# Mutating a nanobody against a YokE-like PH domain

The target was a YokE-like PH domain-containing protein from Oscillospiraceae: MDEDEFAYLTFIGLHRFHSMSAHQRNFAYAVTNKRIIMAQMRSFRRTRMESVPLNAVLNLSFDNNDSIGIVKILLANDAICVGMSQESIDALSKRLTELLPVIQQYAQQLPTTES

The starting binder was a 117-residue nanobody: QLQLVESGGGLVQAGGSMRLSCAASGFIFNAAMGWHRQAPGKQRELVAKILGGSTYYDDSVKGRFTISRDNTKNTVYLQMNSLKVEDTAVYYCAAIFALRGGRYDYWGQGTQVTVSS

Predicted structure:
């Protein structure tokens, strides 16, 4: 992370979740004042890391079914679904609701395509 | 997908007040949120929008309508006061994203507002 970058919250979940048999295993996620960082830690291999600028995110939505909570990171041409426990999704949703005014304040300072 | 659902419309007498609500399906960081309206046989027109702390109003509603945003509920409101018959229209909530590579507009289904004299 950059020197002036800080994380509002972090969570763990099954990356690009479609089902319990169709996902890219556990990633760690950080929502920062600049981006969403998504990282997978591996024993023998380079850490797989991706990030999406915060100003490229259309929304974050939460869905619950009988057994798996889903966080959807919606982009213009992609949607990244993250699977997690019901307890984790409830905790994340509560944290995000509390932090949203601060997150939005910093997101307005990020570069956009507008002028 | 991003969902926007309007509510609060209905019938009101001229001079009355009404508050429209637009609930979003999730947390939105980067969009101008706004209200447009379409009267029968007319083109859809921008009524009000909010981006950050900045608001814009069409001249026909300035001073009578107020747009506001409650981020804890993912909801945008349009408070309409001193309503006139010419305010009769279907009111649509919109989220307008100006992203790298393009502009993306998302619309609700609309709510009818009818102002009778």
């Amino acid at each position: 992370m950059d020197e002036d970058e800080f994380a509002y919250l972090t969570f763990i979940g099954l990356h690009r979740f479609h089902s319990m048999s169709a996902h890219q295993r556990n990633f760690a996620y950080a929502v920062t004042n600049k981006r969403i960082i998504m990282a997978q830690m591996r024993s023998f291999r380079r850490t797989r890391m991706e990030s999406v600028p915060l100003n490229a995110v259309l929304n974050l939505s939460f869905d619950n079914n009988d057994s798996i909570g889903i966080v959807k990171i919606l982009l213009a041409n992609d949607a990244i679904c993250v699977g997690m426990s019901q307890e984790s999704i409830d905790a994340l949703s509560k944290r995000l609701t509390e932090l949203l005014p601060v997150i939005q304040q910093y997101a307005q300072q990020l570069p956009t395509t507008e002028s | 997908q991003l969902q926007l659902v309007e509510s609060g419309g209905g019938l009101v007498q001229a001079g009355g007040s009404m508050r429209l609500s637009c609930a979003a399906s999730g947390f939105i960081f980067n969009a101008a949120m706004g209200w447009h309206r379409q009267a029968p046989g007319k083109q859809r027109e921008l009524v009000a929008k909010i981006l950050g702390g900045s608001t814009y109003y069409d001249d026909s509603v300035k001073g009578r309508f107020t747009i506001s945003r409650d981020n804890t509920k993912n909801t945008v409101y349009l408070q309409m006061n001193s309503l006139k018959v010419e305010d009769t229209a279907v009111y649509y909530c919109a989220a307008i994203f100006a992203l790298r590579g393009g502009r993306y507009d998302y619309w609700g289904q609309g709510t009818q507002v009818t102002v009778s004299s």

Numbering runs sequentially along each chain, without an antibody scheme. All structures and binding changes were computed, with none measured at the bench.

The site lay between the target strand bearing Leu58, Leu60 and Phe62 and the helix bearing Leu96, Leu100, Ile103 and Gln104. The binder's CDR1 placed Phe27 and Phe29 on this largely nonpolar surface. In CDR3, Phe97 and Tyr106 met target Leu58, and Tyr104 met target Ala76. Each variant was made from the best binder so far, called the working design.

## Gly26 to Gln and Ile28 to Gln

The Gln26/Gln28 variant's predicted affinity decreased sharply, and it was set aside. Binder Gly26 had grazed the target strand, while the Ile28 backbone hydrogen-bonded to target Gln104. The variant could not be placed reliably, so crowding by a side chain at position 26 was only a possible cause.

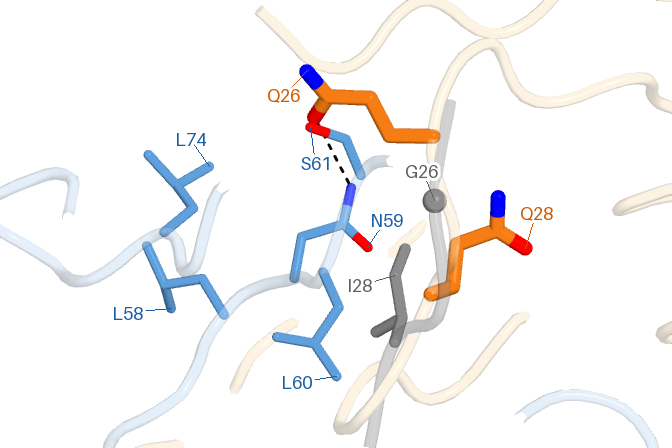
Gly26 to Gln and Ile28 to Gln, with old side chains in gray, new ones in orange, and target residues including Leu58, Asn59 and Leu60 in blue. Dashes in these pictures mark polar contacts in a single prediction; the discussion ignores those that don't recur across predictions.

## Leu51 to Arg and Arg100 to Lys

Assessed with Arg51 and Lys100, the binder was predicted to outperform the working design, and both were kept. Arg51 reached target Gln108, whereas leucine had lacked a steady partner; binder position 100 had none before or after. Binder Ser25 gained a backbone hydrogen bond to target Asn59, while Asn30 lost its bond to target Val57. The longer, polar arginine may have suited the glutamine opposite.

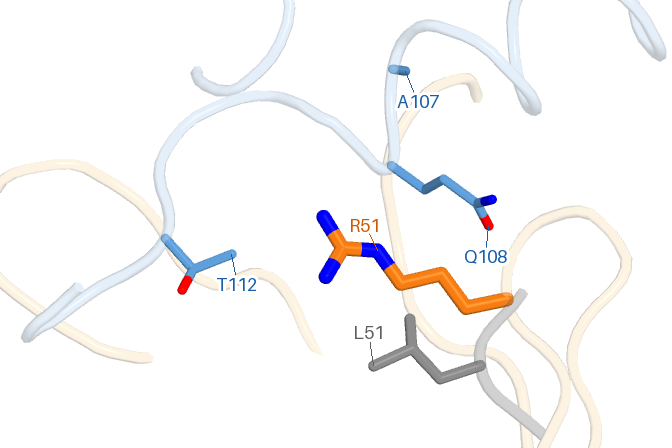
Leu51 to Arg, with target Ala107, Gln108 and Thr112.

## Phe29 to Trp, Ala98 to Asn and Tyr104 to Leu

Given these mutations, the variant was expected to surpass the working design, and all three were carried forward. Trp29 kept most of phenylalanine's contacts, added target Ile36, Gln104 and Ala107, and hydrogen-bonded to the target Leu54 backbone, as an indole can and a phenyl ring cannot. Binder Leu104 touched target Leu58 as well as Ala76, while Asn98 largely withdrew from target Thr112. No single mutation could be credited.

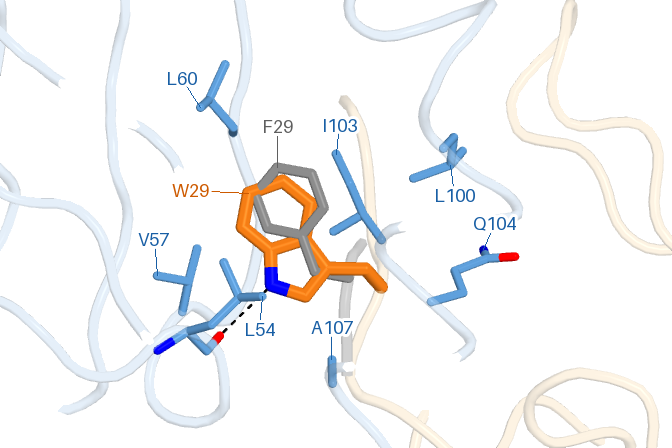
Phe29 to Trp, with target Leu54, Val57, Leu60, Leu100 and Ile103.

## Gly26 to Gln and Phe97 to Met

With Gln26 and Met97, predicted binding weakened greatly. Binder Gly26 had lain beside the target strand and Phe97 against target Leu58, but no dependable complex emerged after mutation. A second setback involving Gln26 suggested limited room there, although Met97 may have contributed.

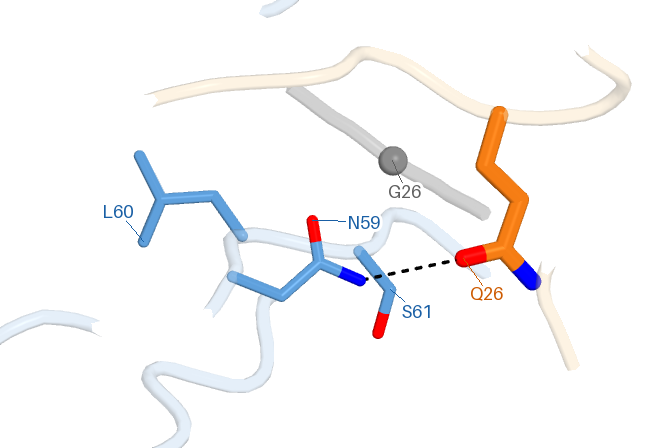
Gly26 to Gln, with target Asn59, Leu60 and Ser61.

## Phe27 to Val and Gly53 to Asp

Of the working design and the Val27/Asp53 variant, the better predicted binder was the working design. Val27 preserved the backbone pairing with target Leu60 but lost the ring's contacts with target Phe62 and Thr97. Binder position 53 had no steady partner in either form. Valine was probably too short to span strand and helix.

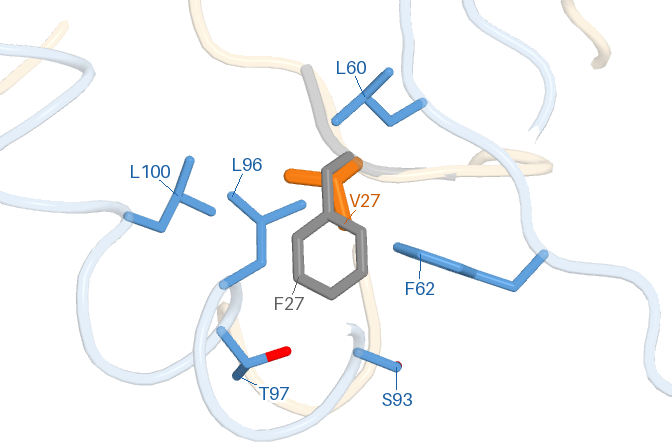
Phe27 to Val, with target Leu60, Phe62, Leu96, Thr97 and Leu100.

## Ile28 to Val and Leu104 to Asp

In the Val28/Asp104 mutant, modelled binding was greatly diminished. Val28 retained the backbone hydrogen bond to target Gln104. Binder Leu104 had covered target Leu58 and Ala76, whereas aspartate only brushed Ala76. A charge beside this nonpolar patch seemed the likelier cause.

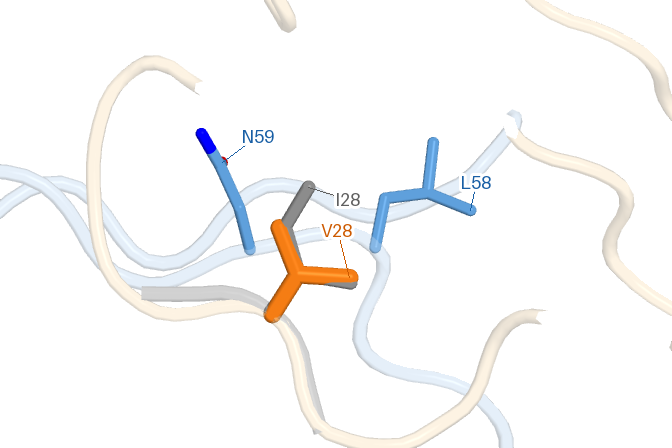
Ile28 to Val, with target Leu58 and Asn59.

## Arg51 to Lys and Tyr106 to Val

The Lys51/Val106 variant's predicted affinity was roughly maintained, and the working design stood. Lysine, also long and cationic, rested against target Gln108 as arginine had. Val106 lost tyrosine's contact with target Leu58, suggesting that this contact mattered little.

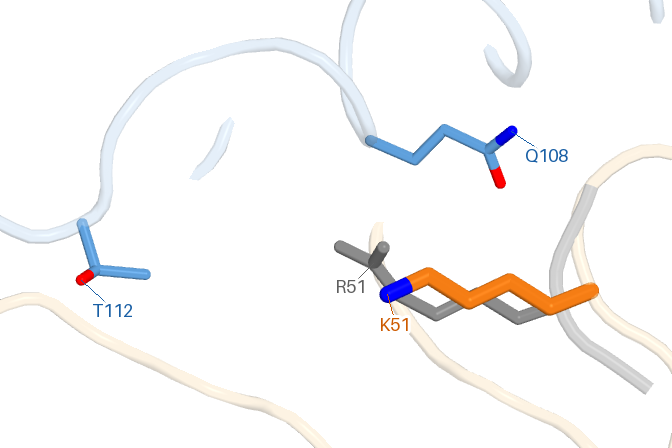
Arg51 to Lys, with target Gln108 and Thr112.

## Trp29 to Phe, Arg51 to Leu and Asp105 to Ala

Assessed with these mutations, the binder underperformed the working design in prediction. Phe29 gave up the indole's hydrogen bond and its contacts with target Ile36, Gln104 and Ala107. Leu51 still touched target Gln108, and binder position 105 remained without a steady partner. New hydrogen bonds from binder Asn30 and Arg69 apparently did not compensate.

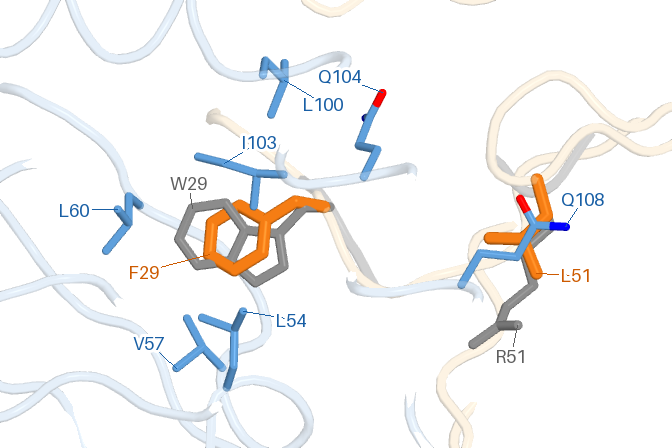
Trp29 to Phe and Arg51 to Leu, with target Leu54, Leu60, Gln104 and Gln108.

## Phe97 to Ser and Leu99 to Phe

Given Ser97 and Phe99, the variant was expected to fall far short of the working design. Both original residues had lain against target Leu58. The small, polar serine scarcely reached it, and Phe99 settled on target Ala56 and Ala76 instead. Uncovering Leu58 was a plausible cost, and binder Trp29 also lost contact with target Leu100 and Gln104.

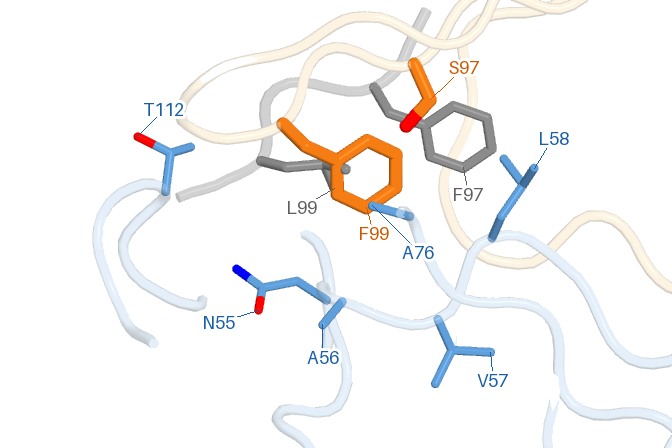
Phe97 to Ser and Leu99 to Phe, with target Ala56, Leu58 and Ala76.

## Gly26 to Ser, Asn30 to His and Phe97 to Asn

With Ser26, His30 and Asn97, computed binding weakened severely. The binder gave up its glycine beside the target strand, an asparagine bonded to the target Asn55 backbone, and a ring on target Leu58. The resulting placement was too uncertain to show which loss mattered.

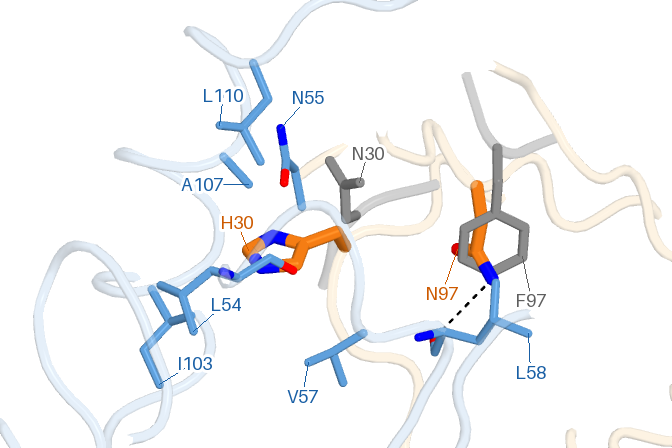
Asn30 to His and Phe97 to Asn, with target Asn55, Leu58 and Ala107.

## Arg51 to Lys, Gly52 to Ala and Leu99 to Ile

Between the working design and this variant, neither was clearly the better predicted binder, so nothing was adopted. Lys51 drew back from target Gln108, and Ala52 touched that residue without glycine's backbone hydrogen bond. Ile99 left target Leu58 for glancing contacts nearby. These peripheral interactions appeared tolerant of modest change.

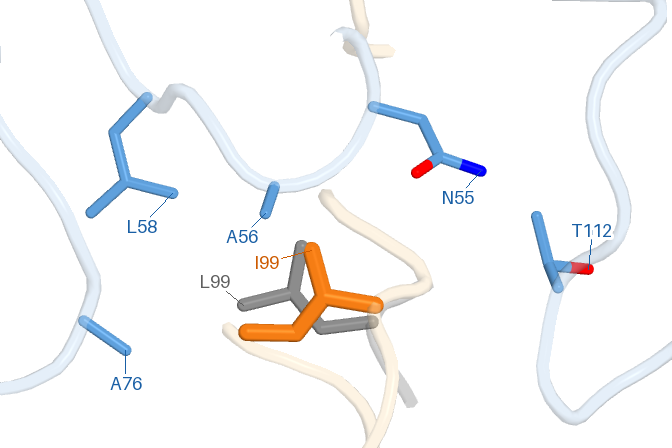
Leu99 to Ile, with target Asn55, Ala56, Leu58 and Ala76.

## Phe27 to Thr, Ile28 to Tyr and Phe97 to Trp

In this triple mutant, predicted binding was sharply diminished. Binder Phe27 had bridged the target's strand and helix, Ile28 had bonded to target Gln104, and Phe97 had covered target Leu58. Lost nonpolar surface and added bulk were both possible causes, but no credible bound arrangement was available to distinguish them.

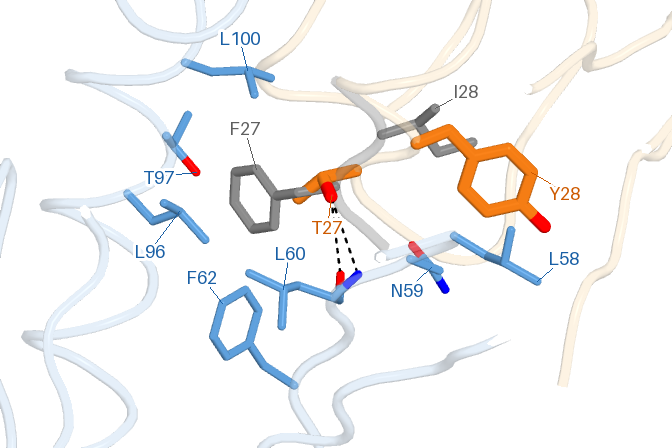
Phe27 to Thr and Ile28 to Tyr, with target Leu58, Leu60, Phe62 and Leu100.

## Met33 to Leu and Asp105 to Ser

The Leu33/Ser105 variant's predicted affinity increased, and it became the working design. Neither position steadily touched the target before or after. Binder Ile28 and Gly52 even lost their backbone hydrogen bonds, and Trp29 lost contact with target Ile36. The contacts did not explain the gain.

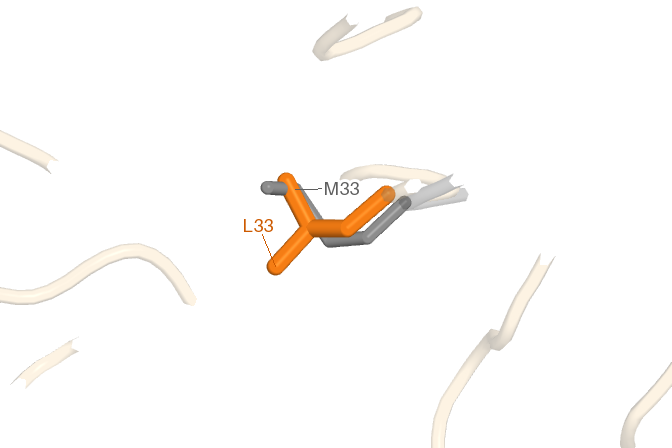
Met33 to Leu, with no target residue near enough to show.

## Arg51 to Gln, Gly52 to Asn and Gly101 to Asn

Assessed with these three amides, the binder was predicted to underperform the working design. Asn52 turned a glancing contact with target Gln108 into a hydrogen bond, Gln51 lost arginine's faint contact there, and binder position 101 stayed unengaged. The contacts offered little explanation, though replacing two glycines may have strained the loops.

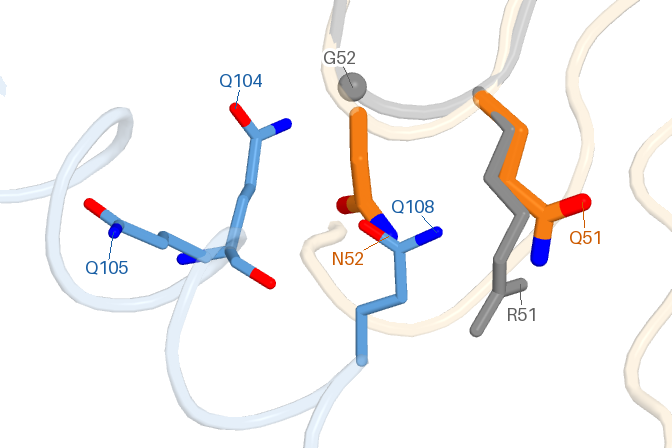
Arg51 to Gln and Gly52 to Asn, with target Gln104, Gln105 and Gln108.

## Phe27 to Ile, Trp29 to Phe and Arg51 to Tyr

Given Ile27, Phe29 and Tyr51, binding was expected to fall well below that of the working design. Ile27 kept the backbone pairing but lost target Thr97, and Phe29 touched target Leu54 without hydrogen-bonding to it. Tyr51 made fuller contact with target Gln108. Shrinking both CDR1 aromatics probably outweighed that addition.

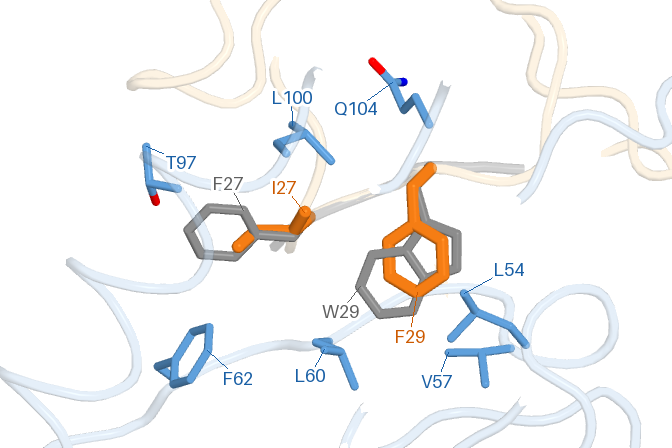
Phe27 to Ile and Trp29 to Phe, with target Leu54, Leu60, Phe62 and Thr97.

## Phe97 to Leu and Leu99 to Tyr

Of the working design and the Leu97/Tyr99 variant, prediction favored the working design. Leu97 still met target Leu58, and Tyr99 pressed against target Asn55, Ala56 and Ala76, which leucine had only skimmed. The contacts gave no clear cause, but a flat ring at binder position 97 may have covered Leu58 better.

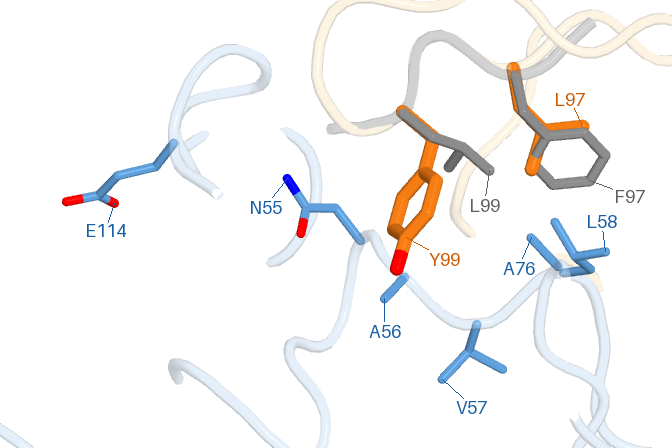
Phe97 to Leu and Leu99 to Tyr, with target Asn55, Ala56, Leu58 and Ala76.

## Trp29 to Leu and Lys100 to Glu

With Leu29 and Glu100, modelled binding weakened greatly. Leu29 retained only target Leu60 and Ile103 from the indole's broad footprint and lost its hydrogen bond. Binder Lys100, by now resting on target Thr113 and bonding to it through the backbone, gave way to a glutamate with no steady contact. An underfilled pocket and the charge reversal could both have contributed.

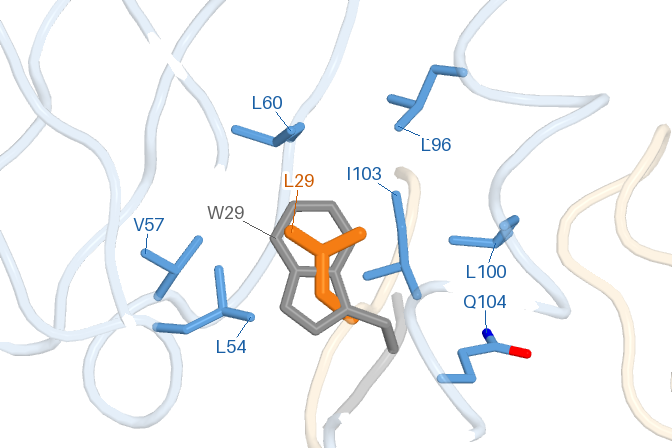
Trp29 to Leu, with target Leu54, Val57, Leu60, Leu100 and Ile103.

## Lys100 to Arg and Leu104 to Tyr

In this mutant, which restored two starting residues, predicted binding was diminished. Arg100 touched target Thr113 without the backbone hydrogen bond. Tyr104 kept target Ala76 but lost target Leu58, from which binder Leu2 also parted. The result was again consistent with a cost for uncovering Leu58.

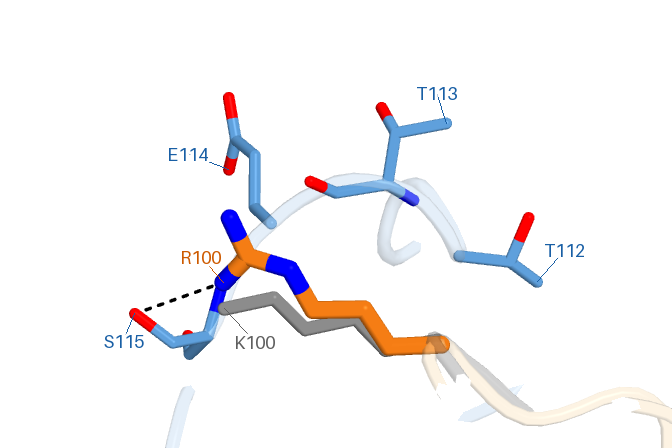
Lys100 to Arg, with target Thr112, Thr113 and Glu114.

## Arg51 to Leu, Leu99 to His and Lys100 to Thr

This variant's predicted affinity decreased. Leu51 made fuller contact with target Gln108, and His99 replaced light contacts with a hydrogen bond to the target Ala56 backbone. Thr100 kept the bond to target Thr113 and reached target Pro53, Asn55 and Ala56. However, binder Leu2 and Leu104 both left target Leu58, which may have cost more than the new contacts returned.

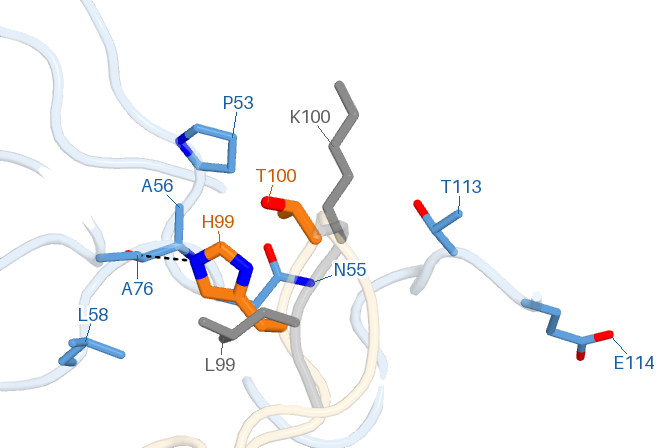
Leu99 to His and Lys100 to Thr, with target Pro53, Asn55, Ala56 and Thr113.

## The final design

The best design overall was the Leu33/Ser105 variant, predicted to bind far better than the starting nanobody: QLQLVESGGGLVQAGGSMRLSCAASGFIWNAALGWHRQAPGKQRELVAKIRGGSTYYDDSVKGRFTISRDNTKNTVYLQMNSLKVEDTAVYYCAAIFNLKGGRLSYWGQGTQVTVSS

It carried Phe29 to Trp, Met33 to Leu, Leu51 to Arg, Ala98 to Asn, Arg100 to Lys, Tyr104 to Leu and Asp105 to Ser.

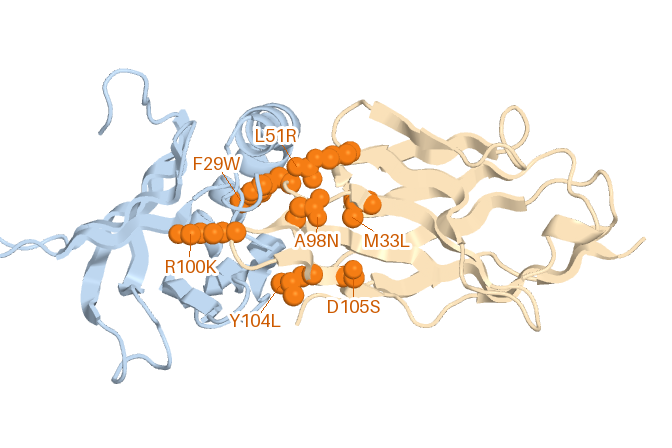
The final complex, with the target in pale blue, the binder in pale orange and the mutated side chains as orange spheres.

## What this target wants from a binder

Because mutations always came in groups, preferences at single positions remained inferences. The predictions favored two large aromatics in CDR1. Phe27 spanned strand and helix while its backbone paired with target Leu60, and Trp29 filled the adjoining nonpolar pocket and hydrogen-bonded to target Leu54.

They also favored hydrophobic cover for target Leu58, chiefly from binder Phe97 and Leu104, with Leu2 alongside; Tyr106 appeared replaceable. At the binder's rim, arginine or lysine suited position 51, and lysine suited position 100. Leu33 and Ser105 were favored as a pair, for reasons the contacts did not reveal.

The predictions disfavored variants that replaced binder Gly26 or Phe97, shrank position 27 or 29, or made position 100 or 104 acidic. Extra hydrogen bonds at the rim were not enough to improve predicted binding when the nonpolar center lost contact.